# Side-chain swaps in a minibinder against a phage protein

The target is a phage protein, with this sequence: MDDINTVAVDLHEKRYSDFDLLRIAKAVNQDYDGLVTAYLVNAHIHSCSAVGVVFGHICPGPYQRFADGRLIRTSDIQSVTKEGRFWVINTVNSKYVIATFRRDVGRHSLREFMRIAGDRYLPTPDRLQ

The starting binder has this sequence: MITVETFKEELKAIDNLPNLPPHKREIIYRLVLLMYEDALKGNKEFRKIRKEYLKKIEELKKQ

Predicted starting complex, target first:
Amino acid sequence: MDDINTVAVDLHEKRYSDFDLLRIAKAVNQDYDGLVTAYLVNAHIHSCSAVGVVFGHICPGPYQRFADGRLIRTSDIQSVTKEGRFWVINTVNSKYVIATFRRDVGRHSLREFMRIAGDRYLPTPDRLQ
Amino acid sequence: MITVETFKEELKAIDNLPNLPPHKREIIYRLVLLMYEDALKGNKEFRKIRKEYLKKIEELKKQ
């Protein structure tokens, strides 16, 4: 009769690594074309949306939907741009700065998305080369 | 390196930054609080200052 206690299992509650925090700091100190909605860490592209852990969302929303540390999936990506040192995801109403990519798959998923988007519908095909 | 003194210096530097949009100032405050939390969470002075700046953050959200 030793299993009577249900203990809350500690998942590692590391929302951000030290590297993530340093990259967020650099991302915040940079200027962008327009208002940044939020910063994403550990990000990748999935089904025409960005997925990542959110920081600094300007409108956290009711009931902490976009509170720091939440995993979110954006609406459909309208364009992807490089602004200074950081990749930027634009949706219809929002701008997300990718502070860090998900290890190994994050950058690949973005490159694959851009390759497909470039073949079918380039939102701004100018100066990307 | 990570001390209450460096924490206070970082916050004071942010306090004194001119021409910073309120939403960006809020975000930078939150970032500093997050950076120092694990090292200083047991320190009474840290918790007092953190509470003060959480109030500032809420006031900035209203602007």
């Amino acid at each position: 009769m030793d299993d009577i206690n249900t203990v809350a299992v500690d998942l590692h509650e590391k929302r951000y690594s030290d590297f993530d925090l340093l990259r967020i700091a650099k991302a915040v100190n940079q200027d962008y074309d327009g208002l940044v909605t939020a910063y994403l860490v550990n990000a990748h592209i999935h089904s025409c949306s960005a997925v990542g852990v959110v920081f600094g969302h300007i409108c956290p929303g009711p009931y902490q939907r976009f509170a720091d540390g939440r995993l979110i999936r954006t609406s459909d990506i309208q364009s992807v741009t490089k602004e200074g040192r950081f990749w930027v995801i634009n949706t219809v109403n929002s701008k997300y700065v990718i502070a860090t990519f998900r290890r190994d798959v994050g950058r690949h998923s973005l490159r694959e998305f851009m390759r497909i988007a470039g073949d079918r519908y380039l939102p701004t095909p100018d100066r990307l080369q | 390196m990570i001390t209450v003194e460096t924490f206070k210096e970082e916050l004071k530097a942010i306090d004194n930054l001119p021409n910073l949009p309120p939403h960006k100032r809020e975000i930078i405050y939150r970032l500093v609080l997050l950076m120092y939390e694990d090292a200083l969470k047991g320190n009474k002075e840290f918790r007092k200052i953190r509470k003060e700046y959480l109030k500032k953050i809420e006031e900035l959200k209203k602007q």

All structures and outcomes below are computed predictions, and none has been tested by experiment.

## The binder's second helix and its surroundings

Trial 1 makes the swap G42K in the starting design, which is the first reference, and computed binding stays about level. A binder loop trades flexible glycine for a long, charged lysine, but neither version can be placed reliably on the target.

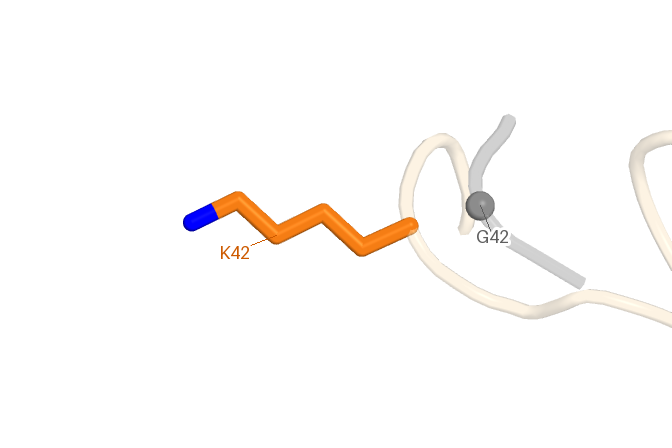
G42K, with no target residue near enough to draw; close-ups show the old side chain in gray, the new one in orange and target residues in blue. The close-ups each come from a single predicted structure, whose polar contacts are dashed; the description keeps to bonds found in a majority of the models.

Trial 2 tests L31W, and the predicted effect is neutral. A bulky indole ring replaces Leu31 in the binder's second helix. The binder still has no settled position, so this says little about how much room the target offers there.

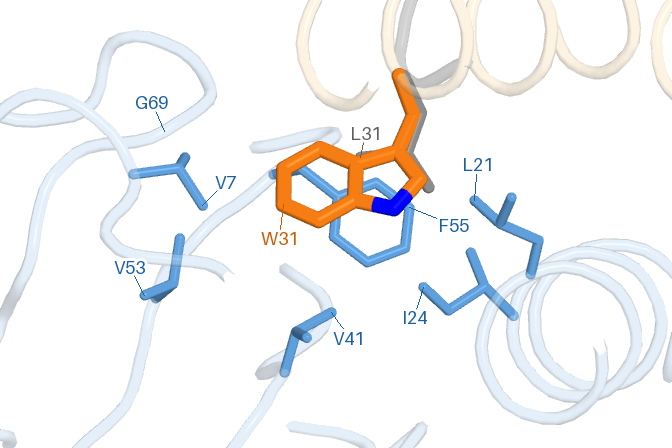
L31W, with the old binder laid onto the new pose, near target Leu21, Ile24 and Phe55.

In trial 3, H23V is disfavored by the calculation. Valine lacks the hydrogen-bonding ring of binder His23, and its branched side chain is a mediocre fit for a helix. Either could matter, but there are no dependable contacts to judge by.

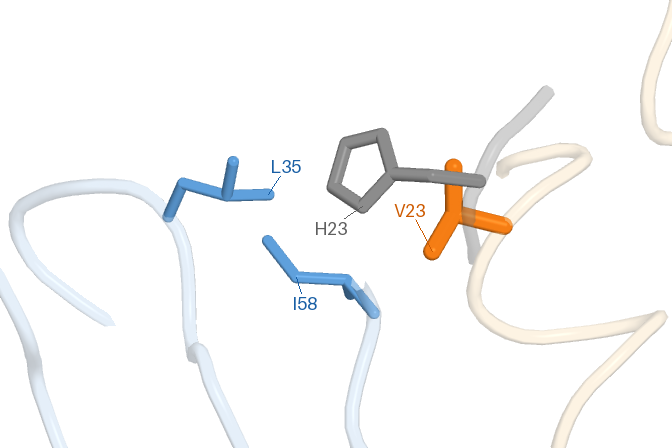
H23V beside target Leu35 and Ile58.

Trial 4, L34N, gives a predicted loss. The binder's second helix exchanges a hydrophobic leucine for a polar amide that is less suited to helices. Lost nonpolar surface is a possible cause, although the binding geometry remains uncertain.

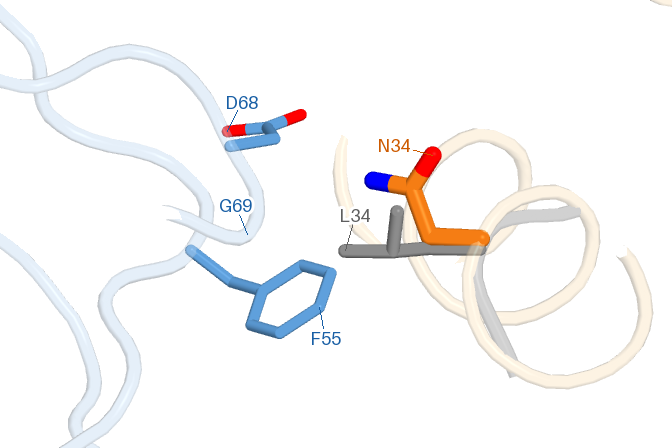
L34N, with the old binder laid onto the new pose, near target Phe55, Asp68 and Gly69.

With R30M/L34F in trial 5, the modelled interaction gets weaker. The same helix loses a positive charge and acquires an aromatic ring. The two effects cannot be separated, and no trustworthy placement is available to explain them.

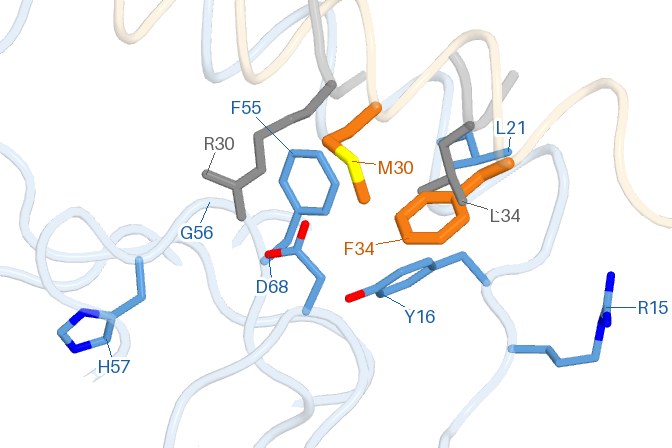
R30M/L34F with target Tyr16, Leu21, Phe55 and Asp68.

Trial 6 introduces K24I, and computed binding goes down. Binder Lys24, early in the second helix, gives up its charge and long reach for a branched hydrocarbon. The complex is too uncertain to show what either side chain touches.

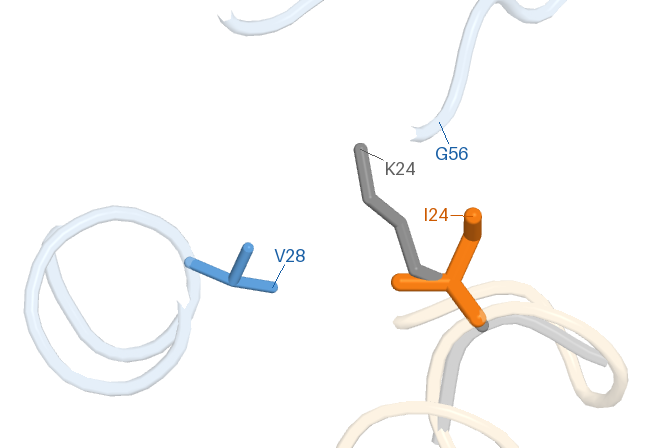
K24I, with the old binder laid onto the new pose, near target Val28 and Gly56.

For K24A in trial 7, the predicted effect is also negative. The binder's placement is still unresolved. Since both a large and a small nonpolar residue fall short, the likelier cause is the loss of something lysine supplies, such as its charge.

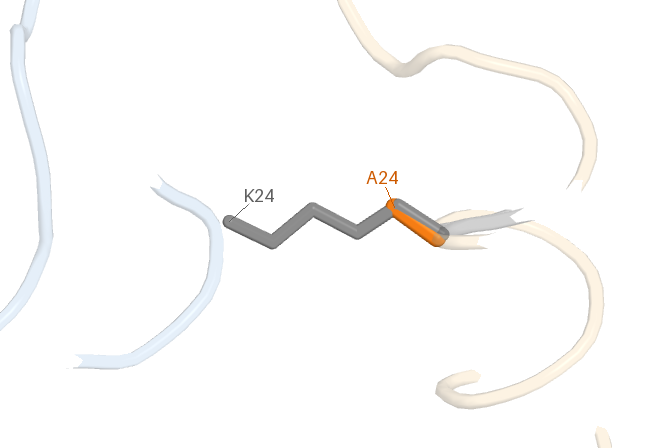
K24A, with the old binder laid onto the new pose and no target residue near enough to draw.

Trial 8 combines L31V/M35L for a predicted gain, and this variant becomes the reference. The binder now takes a defined position. Its Val31 sits against target Leu21, Ile24 and Phe55, while its Leu35 meets target Asp18, Leu21 and Leu22. Compact aliphatic side chains plausibly fit this largely hydrophobic patch better than the original leucine and flexible methionine, though neither swap can be credited alone.

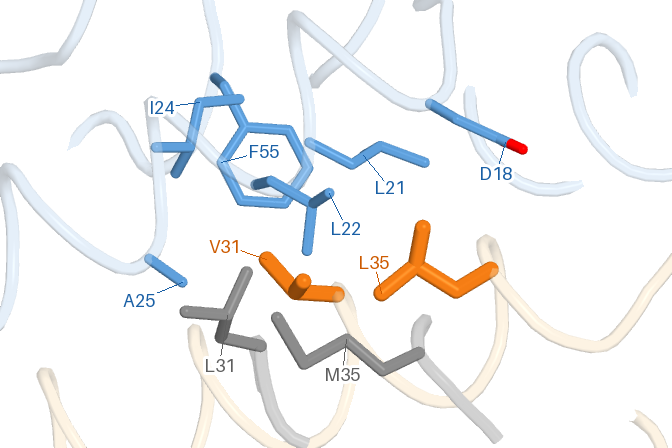
L31V/M35L against target Asp18, Leu21, Leu22, Ile24 and Phe55.

In trial 9, R30K/L54F makes the modelled interaction much stronger, and both swaps are carried forward. Binder Lys30 does what arginine did, resting on target Phe55 and forming a salt bridge with target Asp68. Position 54, in the binder's third helix, has no lasting contact with the target as either leucine or phenylalanine.

Elsewhere, binder His23 gains contact with target Gly56, and binder Leu34 with target Phe55. The pair of swaps may adjust how the second helix is seated, but the contacts at the swapped positions do not explain so large a change.

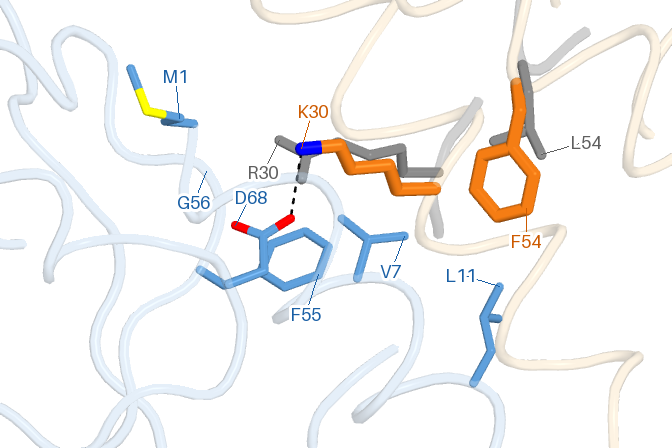
R30K/L54F with target residues including Leu11, Phe55 and Asp68.

## Around target Val28 and Phe55

Trial 10, I28L, is favored by the calculation and joins the reference. Binder Ile28 touched only target Val28, whereas leucine also reaches target Ala25, about one turn away on the same helix. The two side chains are isomers, which points to shape: branching farther from the backbone seems to cover this nonpolar surface better.

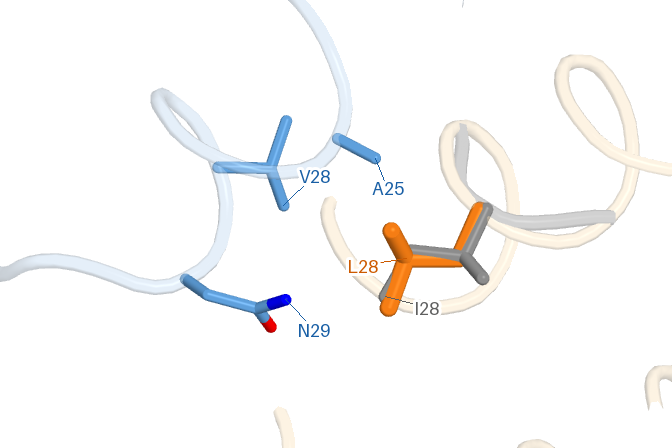
I28L facing target Ala25, Val28 and Asn29.

Trial 11 applies K24A to the current reference, and the predicted loss is large. Binder Lys24 makes hydrogen bonds to the backbone of target Val28 and Gln30, lies against that valine and forms a salt bridge with target Asp31. Alanine keeps only the nonpolar contact, and the binder shifts on the target. Lysine's charged tip therefore appears to anchor the helix, which would also fit the earlier losses with isoleucine and alanine.

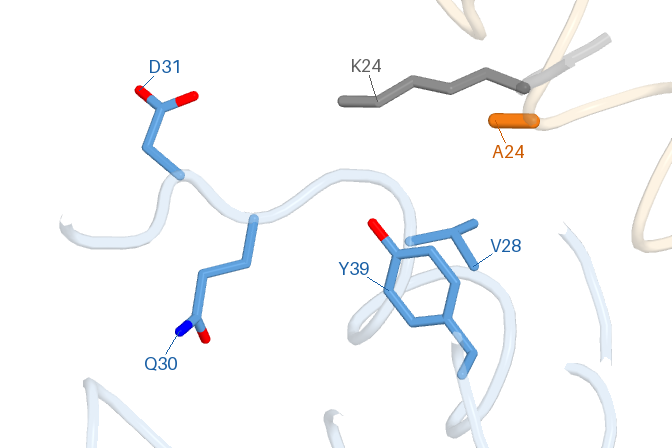
K24A near target Val28, Gln30 and Asp31.

Computed binding goes down with L34W in trial 12. Binder Leu34 contacts target Leu11, Leu21 and Phe55. Tryptophan keeps the latter two, but exchanges Leu11 for target Lys14 and Tyr16. Reaching more residues need not mean fitting better. Taken with the asparagine and phenylalanine variants, this suggests that the site prefers a medium-sized hydrophobic side chain.

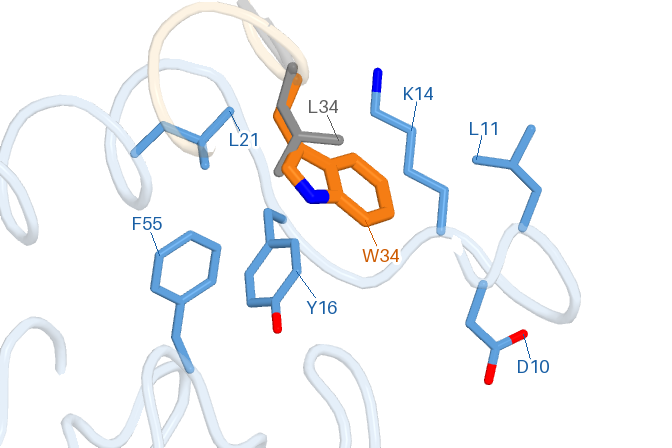
L34W among target Leu11, Lys14, Tyr16, Leu21 and Phe55.

Trial 13, I27L, leaves the modelled interaction essentially unchanged, so the reference keeps Ile27. Either isomer lies against target Val28, Tyr39, Phe55 and Gly56. Nearby, binder Leu28 picks up target Asn29, binder Leu34 trades target Phe55 for Tyr16, and binder His23 loses its packing against target Gly56. These rearrangements may roughly cancel.

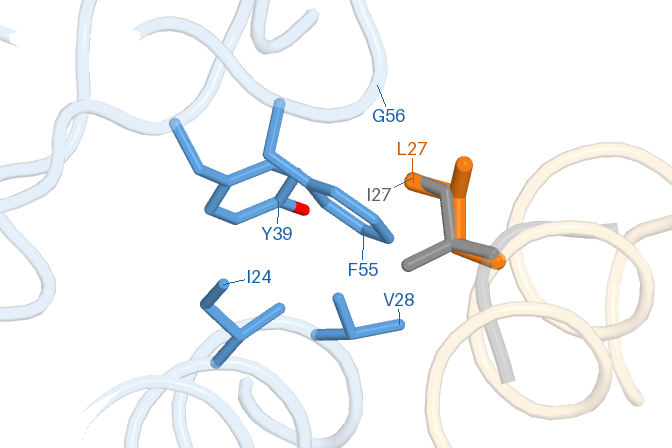
I27L with target Val28, Tyr39, Phe55 and Gly56.

## From the binder's N-terminus to the face of its second helix

In trial 14, the predicted effect of I2K is positive, and the swap is kept. Ile2, in the binder's N-terminal loop, had no consistent partner on the target, while lysine forms a salt bridge with target Asp18. The gain probably comes from adding a complementary charge at the rim of the hydrophobic patch.

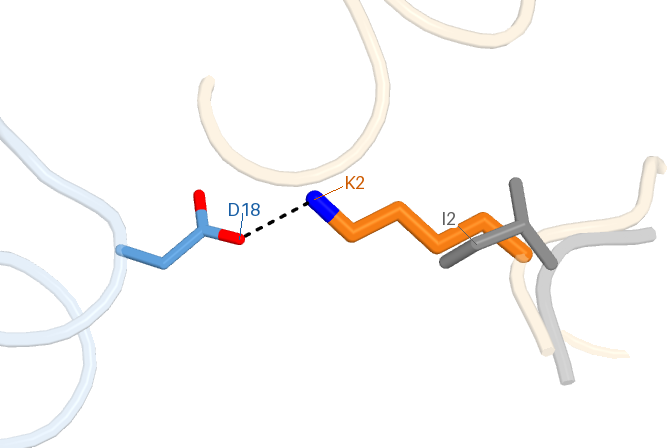
I2K and target Asp18.

Trial 15 tries V31I, with neither a predicted gain nor a loss, and Val31 stays in the binder. Isoleucine retains the contacts with target Leu21, Ile24 and Phe55 and adds one with Ala25. The site seems to have room for an extra carbon without rewarding it.

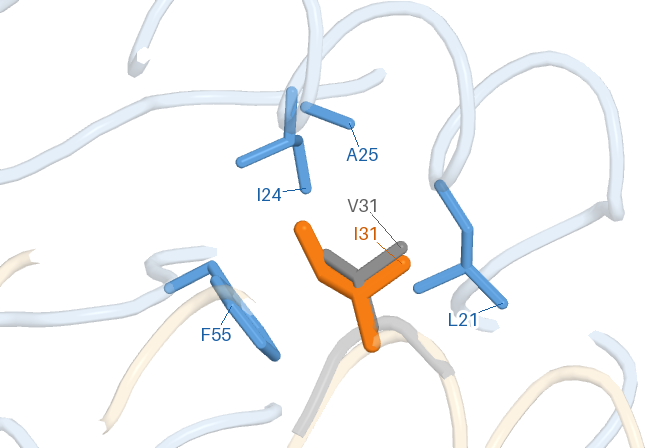
V31I against target Leu21, Ile24, Ala25 and Phe55.

The modelled interaction gets weaker with L28S in trial 16. Binder Leu28 spans target Ala25 and Val28, but the small, polar serine only grazes the valine. This agrees with the comparison between isoleucine and leucine: covering both target residues with hydrocarbon appears to be what counts here.

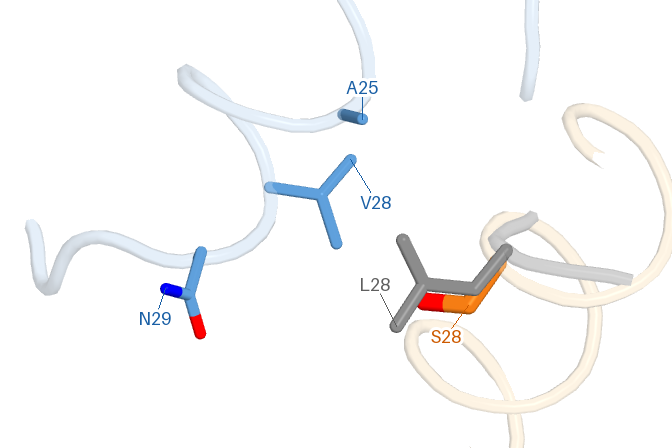
L28S facing target Ala25, Val28 and Asn29.

Trial 17 makes the swap I27V, and computed binding holds about steady, leaving the reference as it is. The shorter side chain still meets target Val28 and Phe55 but no longer reaches Tyr39 or Gly56. Because isoleucine, leucine and valine fare alike, the contacts they share are probably the ones that matter most.

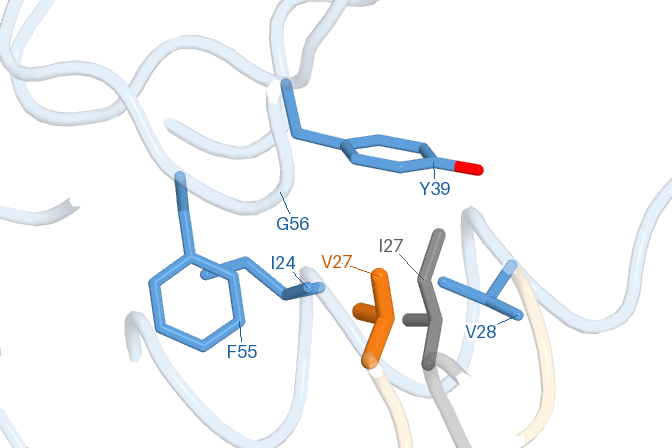
I27V with target Val28, Tyr39, Phe55 and Gly56.

K30N, in trial 18, is neither favored nor disfavored by the calculation and is not carried forward. Asparagine remains against target Phe55 but loses the salt bridge from binder Lys30 to target Asp68. That charge pair seems dispensable, perhaps because its attraction barely repays the cost of shedding water.

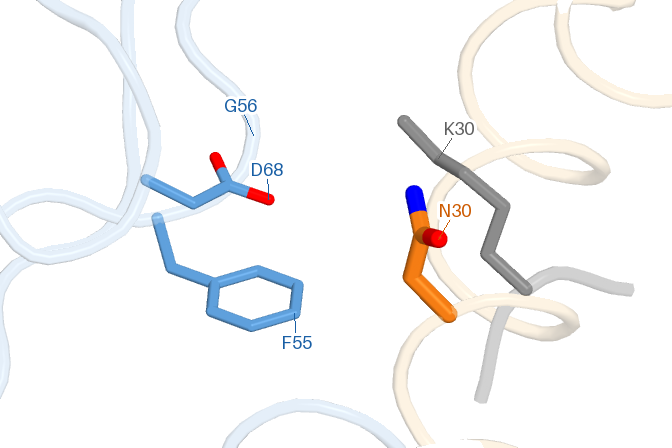
K30N beside target Phe55, Gly56 and Asp68.

Trial 19 tests L35F, with no appreciable predicted effect, so the binder retains Leu35. The aromatic ring touches target Asp18, Leu21 and Leu22, just as leucine does. This end of the patch apparently accepts more than one hydrophobic shape.

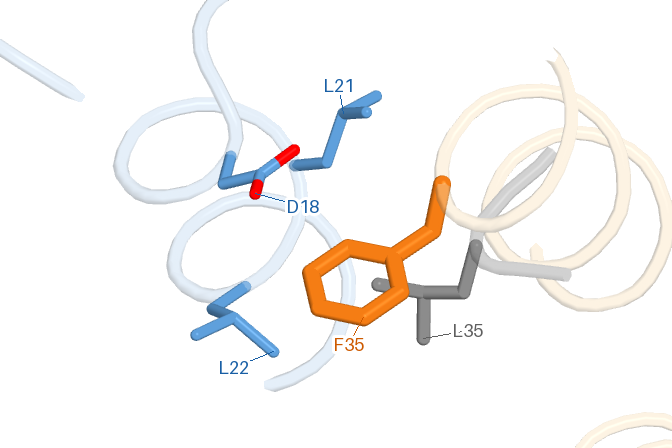
L35F against target Asp18, Leu21 and Leu22.

## The interface as a whole

The best design carries I2K/I28L/R30K/L31V/M35L/L54F and shows a large predicted gain over the start, with a confidently modelled interface.

Its sequence is: MKTVETFKEELKAIDNLPNLPPHKREILYKVVLLLYEDALKGNKEFRKIRKEYFKKIEELKKQ

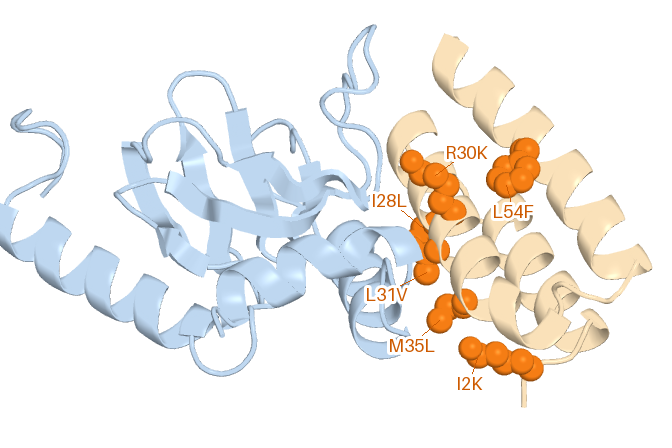
The whole final complex, with the target in pale blue, the binder in pale orange and side chains that differ from the start as orange spheres.

Against this target, the predictions favor a helix that lays an aliphatic face across target Leu21, Leu22, Ile24, Ala25, Val28 and Phe55. Binder positions 27, 28, 31, 34 and 35 supply that face. Leucine is preferred at 28 and 34 among the residues tried. The others are more forgiving: isoleucine, leucine or valine at 27, valine or isoleucine at 31, and leucine or phenylalanine at 35.

Around that face, the calculation favors selected polar contacts. Foremost is binder Lys24, which engages target Asp31 and the neighboring backbone. Binder Lys2 pairs with target Asp18, and binder His23 hydrogen-bonds to the backbone of target Gly56 while touching target Ile58. Binder Lys30 and Phe54 are favored as a pair, although the salt bridge to target Asp68 appears optional and Phe54 makes no steady contact across the interface.

The predictions argue against nonpolar replacements at binder positions 23 and 24, small polar residues at 28 or 34, and a bulky aromatic ring at 34.